The target was ribosomal RNA small subunit methyltransferase G from Mesangiospermae.

Target sequence: MNLTATKEADEVMERHIEDSLAILPPIKTCYNLHSSDLFDHINLIDVGSGAGLPGLVLAIACPDWRVTLLESINKRCVFLEHVVNVTGLTNVKIVRGRAESCGHDVMYREKFDVAIARAVAEMRVLAEYCLPLVRIGGLFVAAKGHDPKEEVQNAENAVRLLGGSILQISPVDSHSPYGQRTTVVCRKDRSTPQKYPREAGTPAKLPL

Starting nanobody, numbered sequentially along the chain: EVQLVESGGGLVQAGGSLRLSCVASGITGGLLFSAWYRQPPGNERDWVATIVGGVTRYADSVKGRFTVSRDNAKNTLYLQMNSLEPEDTATYYCWDLYLQIWGQGTLVTVSS

Computed backbone of the complex, before any changes:
């Protein structure tokens, strides 16, 4: 029995859960400028969900929200379907696909109140994945781990090009010994130009 | 080998209370993203409650009567069941996302 490996994986999972919950206050702060009707039924997409965090945690915490988990890897989608079934979630939908494709699909393009992504790529890349999915007046939220100031500065032009503006860089109070976590919130001010997102793979290879 | 072990089941009168426990044996940790299920005699498994990071969700049939919680120090998941009804008679199971396993179950029988 390998208690050390289990302990390390457990600590990683606990941190992911904490990071997921820490996203809620910045969303509420930035979103609470509109009618109560919109606030009650937020339609959120978690881009590149992986193991389903933060999306699954948010769906549990906010049962009146609709949460879409976008994941391109089939095995991960099958796992997510199982988790949703076992945990009794009725407000979650799993979509197998790439952000670059969904961003041009009329069913998804500019249909979400909030698009969120964890820090698996630099801000410029996440912005191109997420902002095309956000309705005008909605939010793109990037959950970054370490101080992202330079990364956010480097992304300002890309965010504007995609129709957004940076509203807030919120350090998250954390008891983690591994450094400060940060949430970056962007508002969708206008429609994303039709050429974005670019074809699959281009955003990662040639960030805007 | 890692196992989830439920306990605390038994016979109780309608209106009574029980507290179920779920412990992950063979490891330290786990039970951070967990669920309770129940299987009534001759029926399919029904979801009861989910807990993640202190946030909880409940099936409509148990809201207000059941409470799920976790004791971090003991690495134990609890299901406090109050105002029990005969329809709550079932074998209760816990499940954990990280461990991806089910427990063996503990039988709760509620007599009228």
């Amino acid at each position: 029995m390998n208690l050390t490996a289990t302990k390390e994986a457990d600590e990683v999972m606990e941190r992911h859960i904490e990071d997921s919950l820490a996203i809620l206050p910045p969303i509420k702060t930035c979103y609470n400028l509109h009618s109560s009707d919109l606030f009650d039924h937020i339609n959120l997409i978690d881009v590149g969900s992986g193991a389903g965090l933060p999306g699954l945690v948010l769906a549990i915490a906010c049962p009146d929200w609709r949460v879409t988990l976008l994941e391109s890897i089939n095995k991960r989608c099958v796992f997510l379907e199982h988790v949703v079934n076992v945990t009794g979630l009725t407000n979650v939908k799993i979509v197998r696909g790439r952000a670059e494709s969904c961003g041009h699909d009329v069913m998804y393009r500019e249909k979400f109140d909030v698009a969120i992504a964890r820090a698996v790529a630099e801000m410029r890349v996440l912005a191109e994945y997420c902002l095309p999915l956000v309705r005008i007046g909605g939010l793109f939220v990037a959950a970054k781990g370490h101080d992202p100031k330079e990364e956010v500065q480097n992304a300002e032009n890309a965010v504007r090009l995609l129709g957004g503006s940076i509203l807030q860089i919120s350090p998250v109070d954390s008891h983690s010994p591994y450094g400060q976590r940060t949430t970056v919130v962007c508002r969708k001010d206008r429609s994303t130009p039709q050429k974005y997102p670019r074809e699959a793979g281009t955003p990662a290879k040639l960030p805007l | 080998e890692v196992q989830l072990v439920e306990s605390g089941g038994g016979l109780v009168q309608a209106g009574g209370s029980l507290r179920l426990s779920c412990v992950a044996s063979g490891i330290t940790g786990g039970l951070l993203f967990s669920a309770w299920y129940r299987q009534p005699p001759g029926n399919e498994r029904d979801w009861v409650a989910t807990i993640v990071g202190g946030v909880t969700r409940y099936a409509d049939s148990v809201k207000g009567r059941f409470t799920v919680s976790r004791d971090n120090a003991k690495n134990t998941l609890y299901l406090q069941m109050n105002s029990l009804e005969p329809e709550d008679t079932a074998t209760y199971y816990c499940w954990d996302l990280y461990l991806q396993i089910w427990g063996q179950g503990t039988l709760v029988t509620v007599s009228s």

All structures and binding effects here were estimated by computation and would need confirming by experiment.

## Candidate 1

G53→Y/L97→K gave a large predicted loss against the starting design. In the binder, G53 of CDR2 had grazed target I17 and L21, while L97 of CDR3 had rested on target F79 and V83. The variant could not be placed reliably. Either crowding at 53 or a charge against hydrophobic surface at 97 could have been responsible.

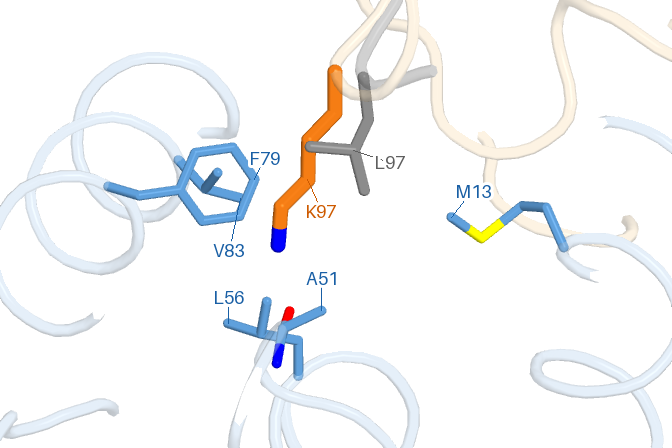
L97→K, overlaid on the earlier pose near target F79 and V83, with the old side chain gray, the new one orange and target residues blue. Here and below, any dashes link polar atoms that lie close in one sampled model; the text goes by what most predictions agree on, which may be fewer bonds.

## Candidate 2

With F33→M, the modelled interface deteriorated sharply. This CDR1 phenylalanine had lain against target L56, I60 and T87, and no dependable pose emerged without it. Methionine is also hydrophobic, but its flexible chain may have filled the site poorly.

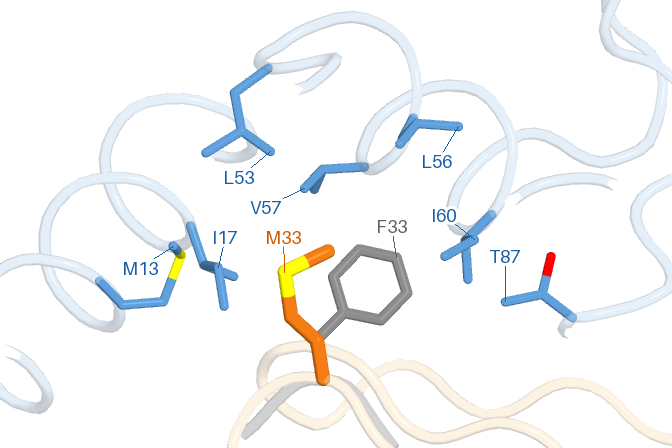
F33→M beside target L56, I60 and T87.

## Candidate 3

V55→T ranked lower. The CDR2 valine had touched target L21, I60 and A61, and the variant's placement was uncertain. Threonine has nearly the same shape but trades a methyl for a hydroxyl, which probably suited this nonpolar patch less well.

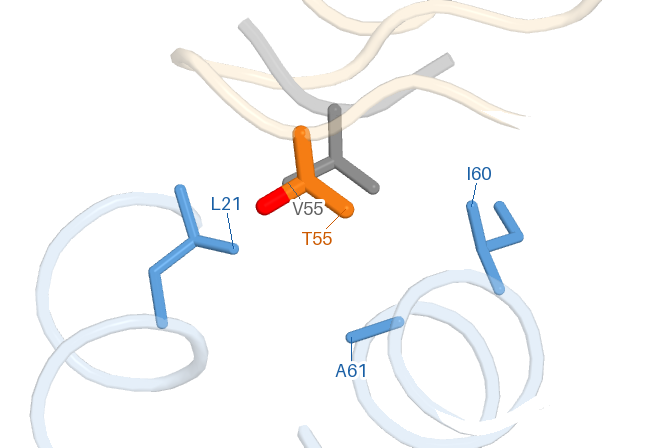
V55→T with target L21, I60 and A61.

## Candidate 4

G30→R/Y98→N produced a predicted gain and became the incumbent. In CDR1, R30 kept glycine's backbone hydrogen bond to target D10, leaned on that residue and added a salt bridge to target E14. In CDR3, Y98 had bonded to the backbone of target T6 and touched A9; N98 instead hydrogen-bonded to target D10 and touched M13. Both changes plausibly suited this acidic stretch, though neither could be credited alone.

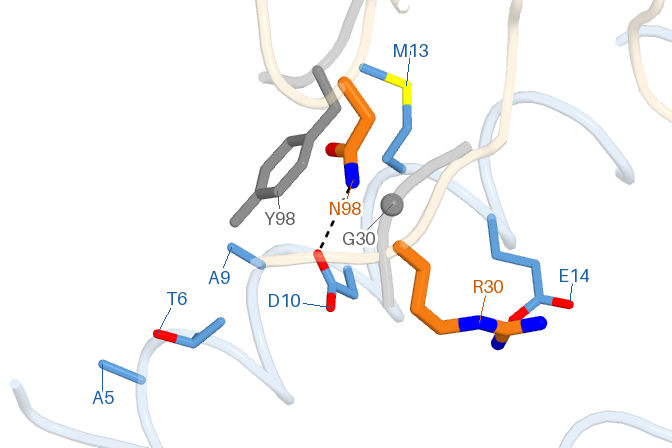
G30→R/Y98→N near target T6, D10, M13 and E14.

## Candidate 5

F33→N ranked far below the incumbent. The binder's ring had covered target L56, V57, I60 and T87, whereas the variant found no convincing pose. A small polar amide presumably could not replace that hydrophobic contact.

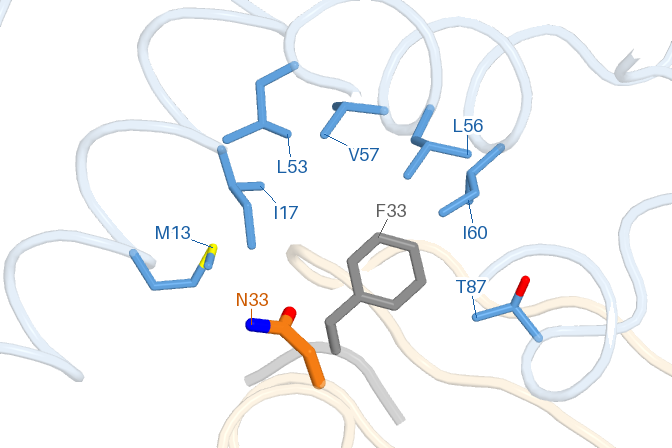
F33→N among target L56, V57, I60 and T87.

## Candidate 6

A large predicted loss followed L97→P. The leucine had met target F79 and V83, but with proline the binder's position was unresolved. Proline has little reach and restricts the backbone, so it may have both vacated the patch and distorted CDR3.

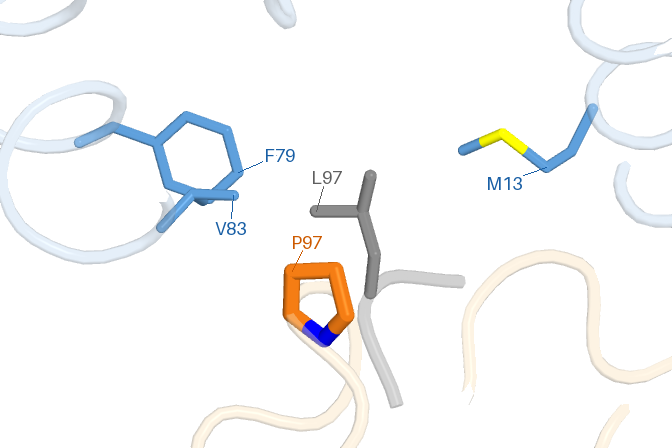
L97→P, overlaid on the earlier pose, with target M13, F79 and V83.

## Candidate 7

The modelled interface deteriorated with T50→L. In CDR2, T50 had sat against target T87 and hydrogen-bonded to its backbone. Leucine, lacking a hydroxyl, touched target I60 instead. Binder F33 also lost target L56 and T87, and binder W95 lost target V83, suggesting that the bulkier residue had disturbed its neighbors.

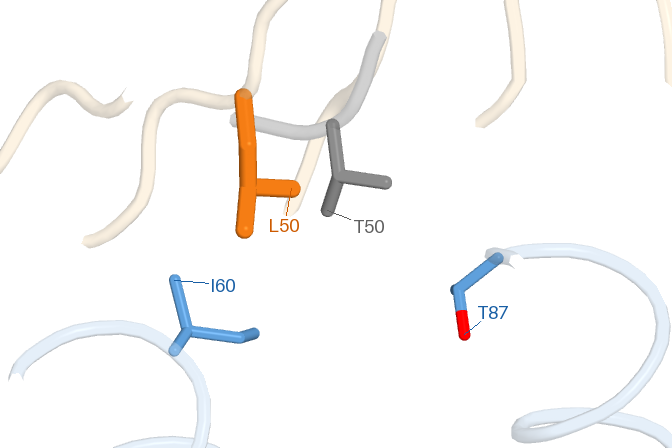
T50→L with target I60 and T87.

## Candidate 8

T28→D/R30→H, both in CDR1, ranked lower. Position 28 remained peripheral, brushing target L3 and K7 instead of T6. H30 kept the backbone bond to target D10 but lost the close fit against it and the salt bridge to E14. Shorter, mostly uncharged histidine may have matched these acids less well, though the changes were not separated.

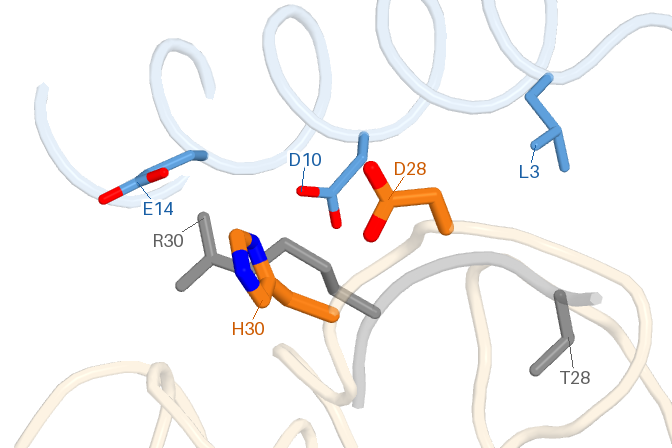
T28→D/R30→H near target L3, D10 and E14.

## Candidate 9

W95→P brought a steep predicted loss. The tryptophan, at the base of CDR3, had rested on target V83 and V86, and the variant had no trustworthy pose. Proline removed a broad hydrophobic face and may also have disrupted the strand leading into the loop.

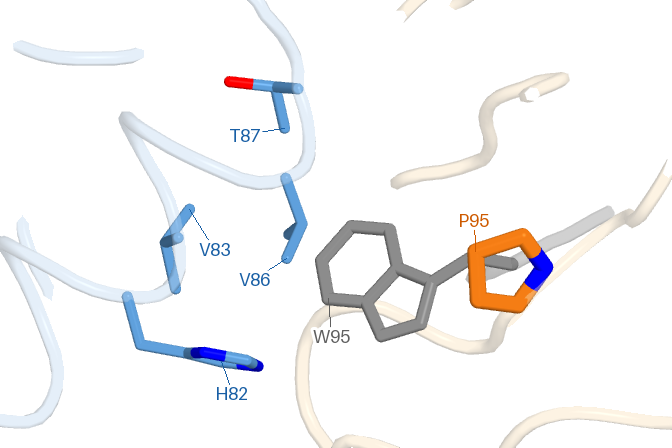
W95→P beside target V83, V86 and T87.

## Candidate 10

V52→I/G53→Y ranked much lower. In CDR2, V52 had contacted target I17 and I60, with G53 just reaching target I17 and L21. The enlarged loop could not be positioned with confidence. Tyrosine at 53 had now appeared in both this loss and that of candidate 1, hinting at limited room, but it was never tested alone.

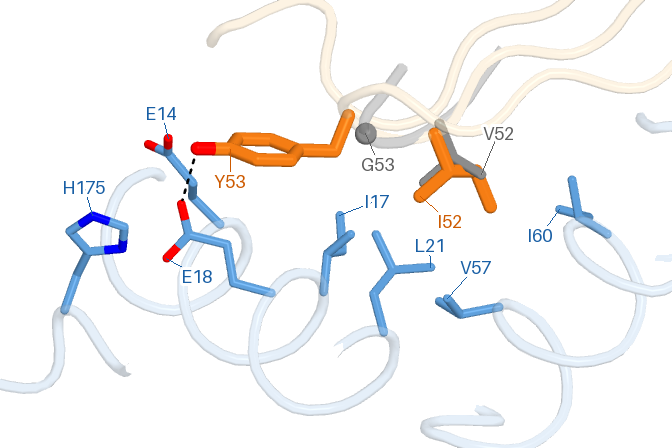
V52→I/G53→Y near target I17, L21 and I60.

## Candidate 11

With L97→Y, the modelled interface improved greatly, and this candidate became the incumbent. Tyrosine retained leucine's contacts with target F79 and V83, extended to M13 and hydrogen-bonded to the backbone of A51. Its ring probably filled the hydrophobic site more fully while its hydroxyl found a polar partner. The gain came although binder R30 lost its backbone bond to target D10. Binder L32 also shifted from target M13 to I17, which binder V52 no longer touched.

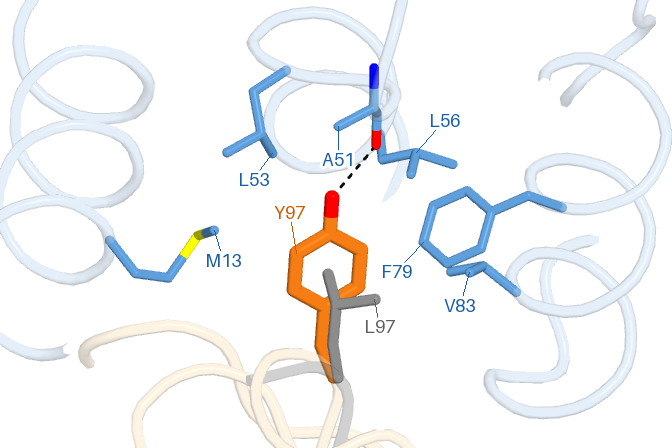
L97→Y with target M13, A51, F79 and V83.

## Candidate 12

V55→A/Y97→N caused a large predicted loss. Alanine preserved valine's contacts with target I60 and A61, but asparagine kept only target V83, giving up M13, F79 and the bond to A51. New hydrogen bonds from binder R57 to target A59 and N91 did not compensate. The missing ring was the likelier cause, though both changes came together.

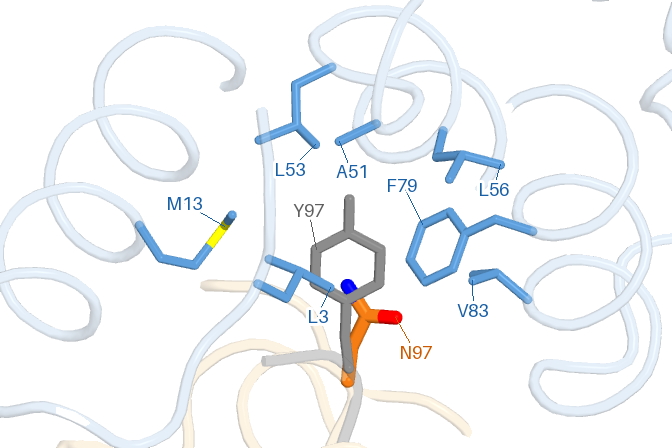
Y97→N near target M13, A51, F79 and V83.

## Candidate 13

F33→L/V55→I left the ranking about level, and the incumbent stayed. F33 had reached target I17, L56, I60 and T87, whereas leucine met only I60. I55 kept target A61 but lost I60. Meanwhile, binder T50 gained target I60 and binder V52 gained target L21, which may have offset the losses. A ring at 33 was therefore dispensable in this combination.

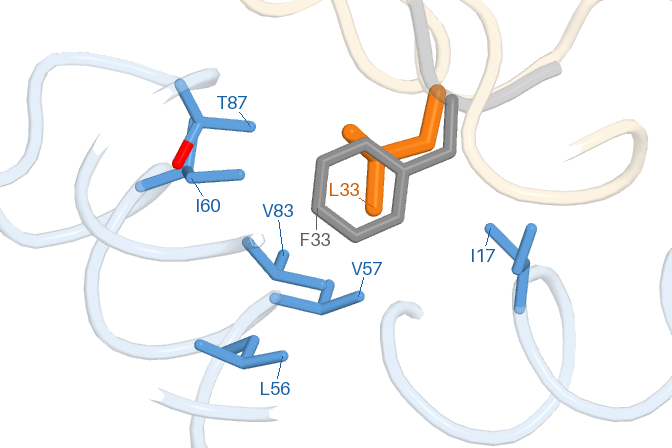
F33→L among target I17, L56, I60 and T87.

## Candidate 14

R30→P made little predicted difference and was not kept. In this incumbent, arginine merely lay against target E14, and proline did the same. Framework residue Y37 lost its hydrogen bond to the backbone of target V86 without evident cost. A positive charge at 30 was apparently not essential here.

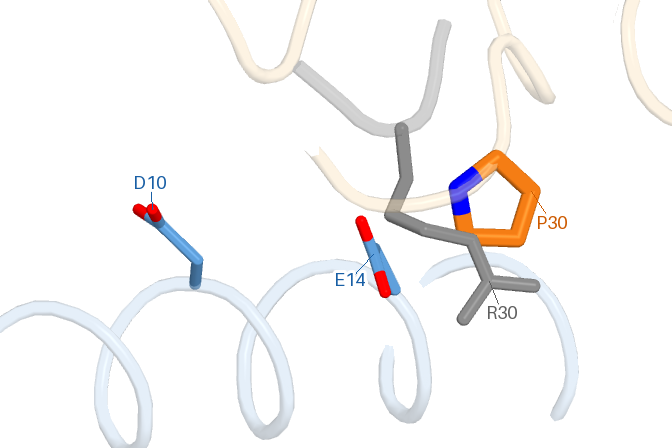
R30→P beside target D10 and E14.

## Candidate 15

T28→D/V55→Y ranked higher and became the incumbent. Neither residue at 28 held a lasting target contact. At 55, tyrosine kept target A61 and exchanged I60 for L21. Binder T50 picked up target I60 and binder R57 bonded to the backbone of target A59, while binder L32 left target E14. The ring's reach across nonpolar surface plausibly helped, but a contribution from D28 could not be excluded.

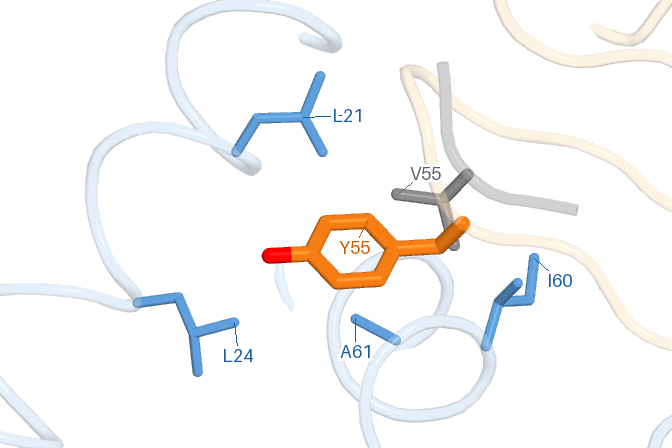
V55→Y with target L21, L24, I60 and A61.

## Candidate 16

The modelled interface deteriorated severely with Y55→G/R57→G. In CDR2, Y55 had covered target L21 and A61, while R57 had bonded to the backbone of target A59 and lain along I60 and P63. No reliable pose remained. The glycines removed both side chains and probably loosened the loop.

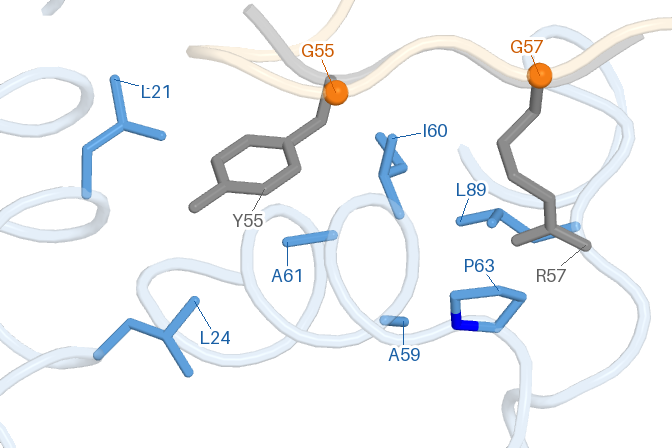
Y55→G/R57→G, overlaid on the earlier pose, with target L21, A59, I60, A61 and P63.

## Candidate 17

R30→Q/F33→W ranked far lower. In this incumbent, R30 had formed salt bridges with target E14 and E18 and a backbone bond to E14; glutamine only skimmed E14. Tryptophan kept phenylalanine's contacts and added target L53, V57 and V83. More contact thus did not ensure a better prediction. Lost charge pairing or strain from the larger ring could have been responsible.

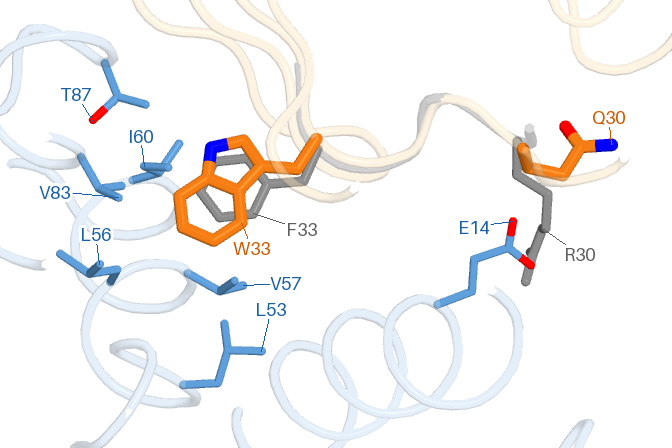
R30→Q/F33→W near target E14, L56, I60 and T87.

## The resulting design

Candidate 15 was the best overall, ranking far above the start with a confidently predicted interface. It carried T28→D/G30→R/V55→Y/L97→Y/Y98→N.

Final sequence: EVQLVESGGGLVQAGGSLRLSCVASGIDGRLLFSAWYRQPPGNERDWVATIVGGYTRYADSVKGRFTVSRDNAKNTLYLQMNSLEPEDTATYYCWDYNLQIWGQGTLVTVSS

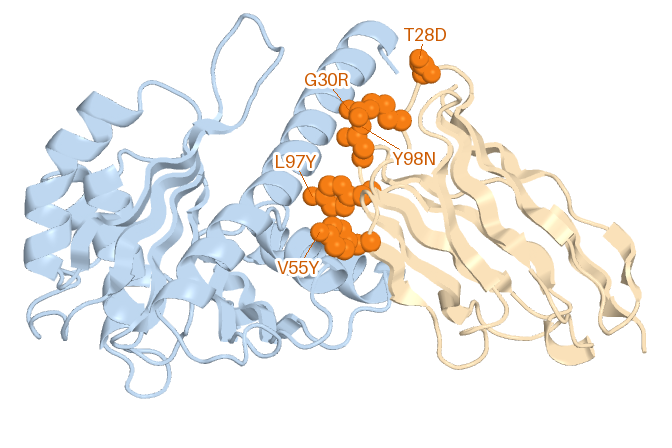
The final complex, with the target pale blue, the binder pale orange and the changed side chains as orange spheres.

## What the predictions favored

The predictions favored hydrophobic coverage of the target's helices, supported by hydrogen bonds to its backbone. The clearest preference was for tyrosine at binder position 97, spanning target M13, I17, L53, F79 and V83 and bonding to A51. Phenylalanine suited binder position 33, against target I17, L56, I60 and T87, although leucine was tolerated alongside I55. Binder W95 covered target V86 and T87, and position 55 favored a substantial hydrophobic face toward target L21 and A61.

Among the binder's polar residues, T50 and R57 bonded to the backbone of target T87 and A59. R30 and N98 complemented the acidic stretch of target D10, E14 and E18, though proline could stand in at 30 in one setting. Framework residues Y37, W47 and W102 met target N85 to G88 but were never varied.

The predictions argued against proline at binder positions 95 and 97, methionine or asparagine at 33, leucine at 50 and threonine at 55. Tyrosine at 53, lysine or asparagine at 97, tryptophan at 33 and glycines at 55 and 57 also warranted caution, though each was seen only in paired changes.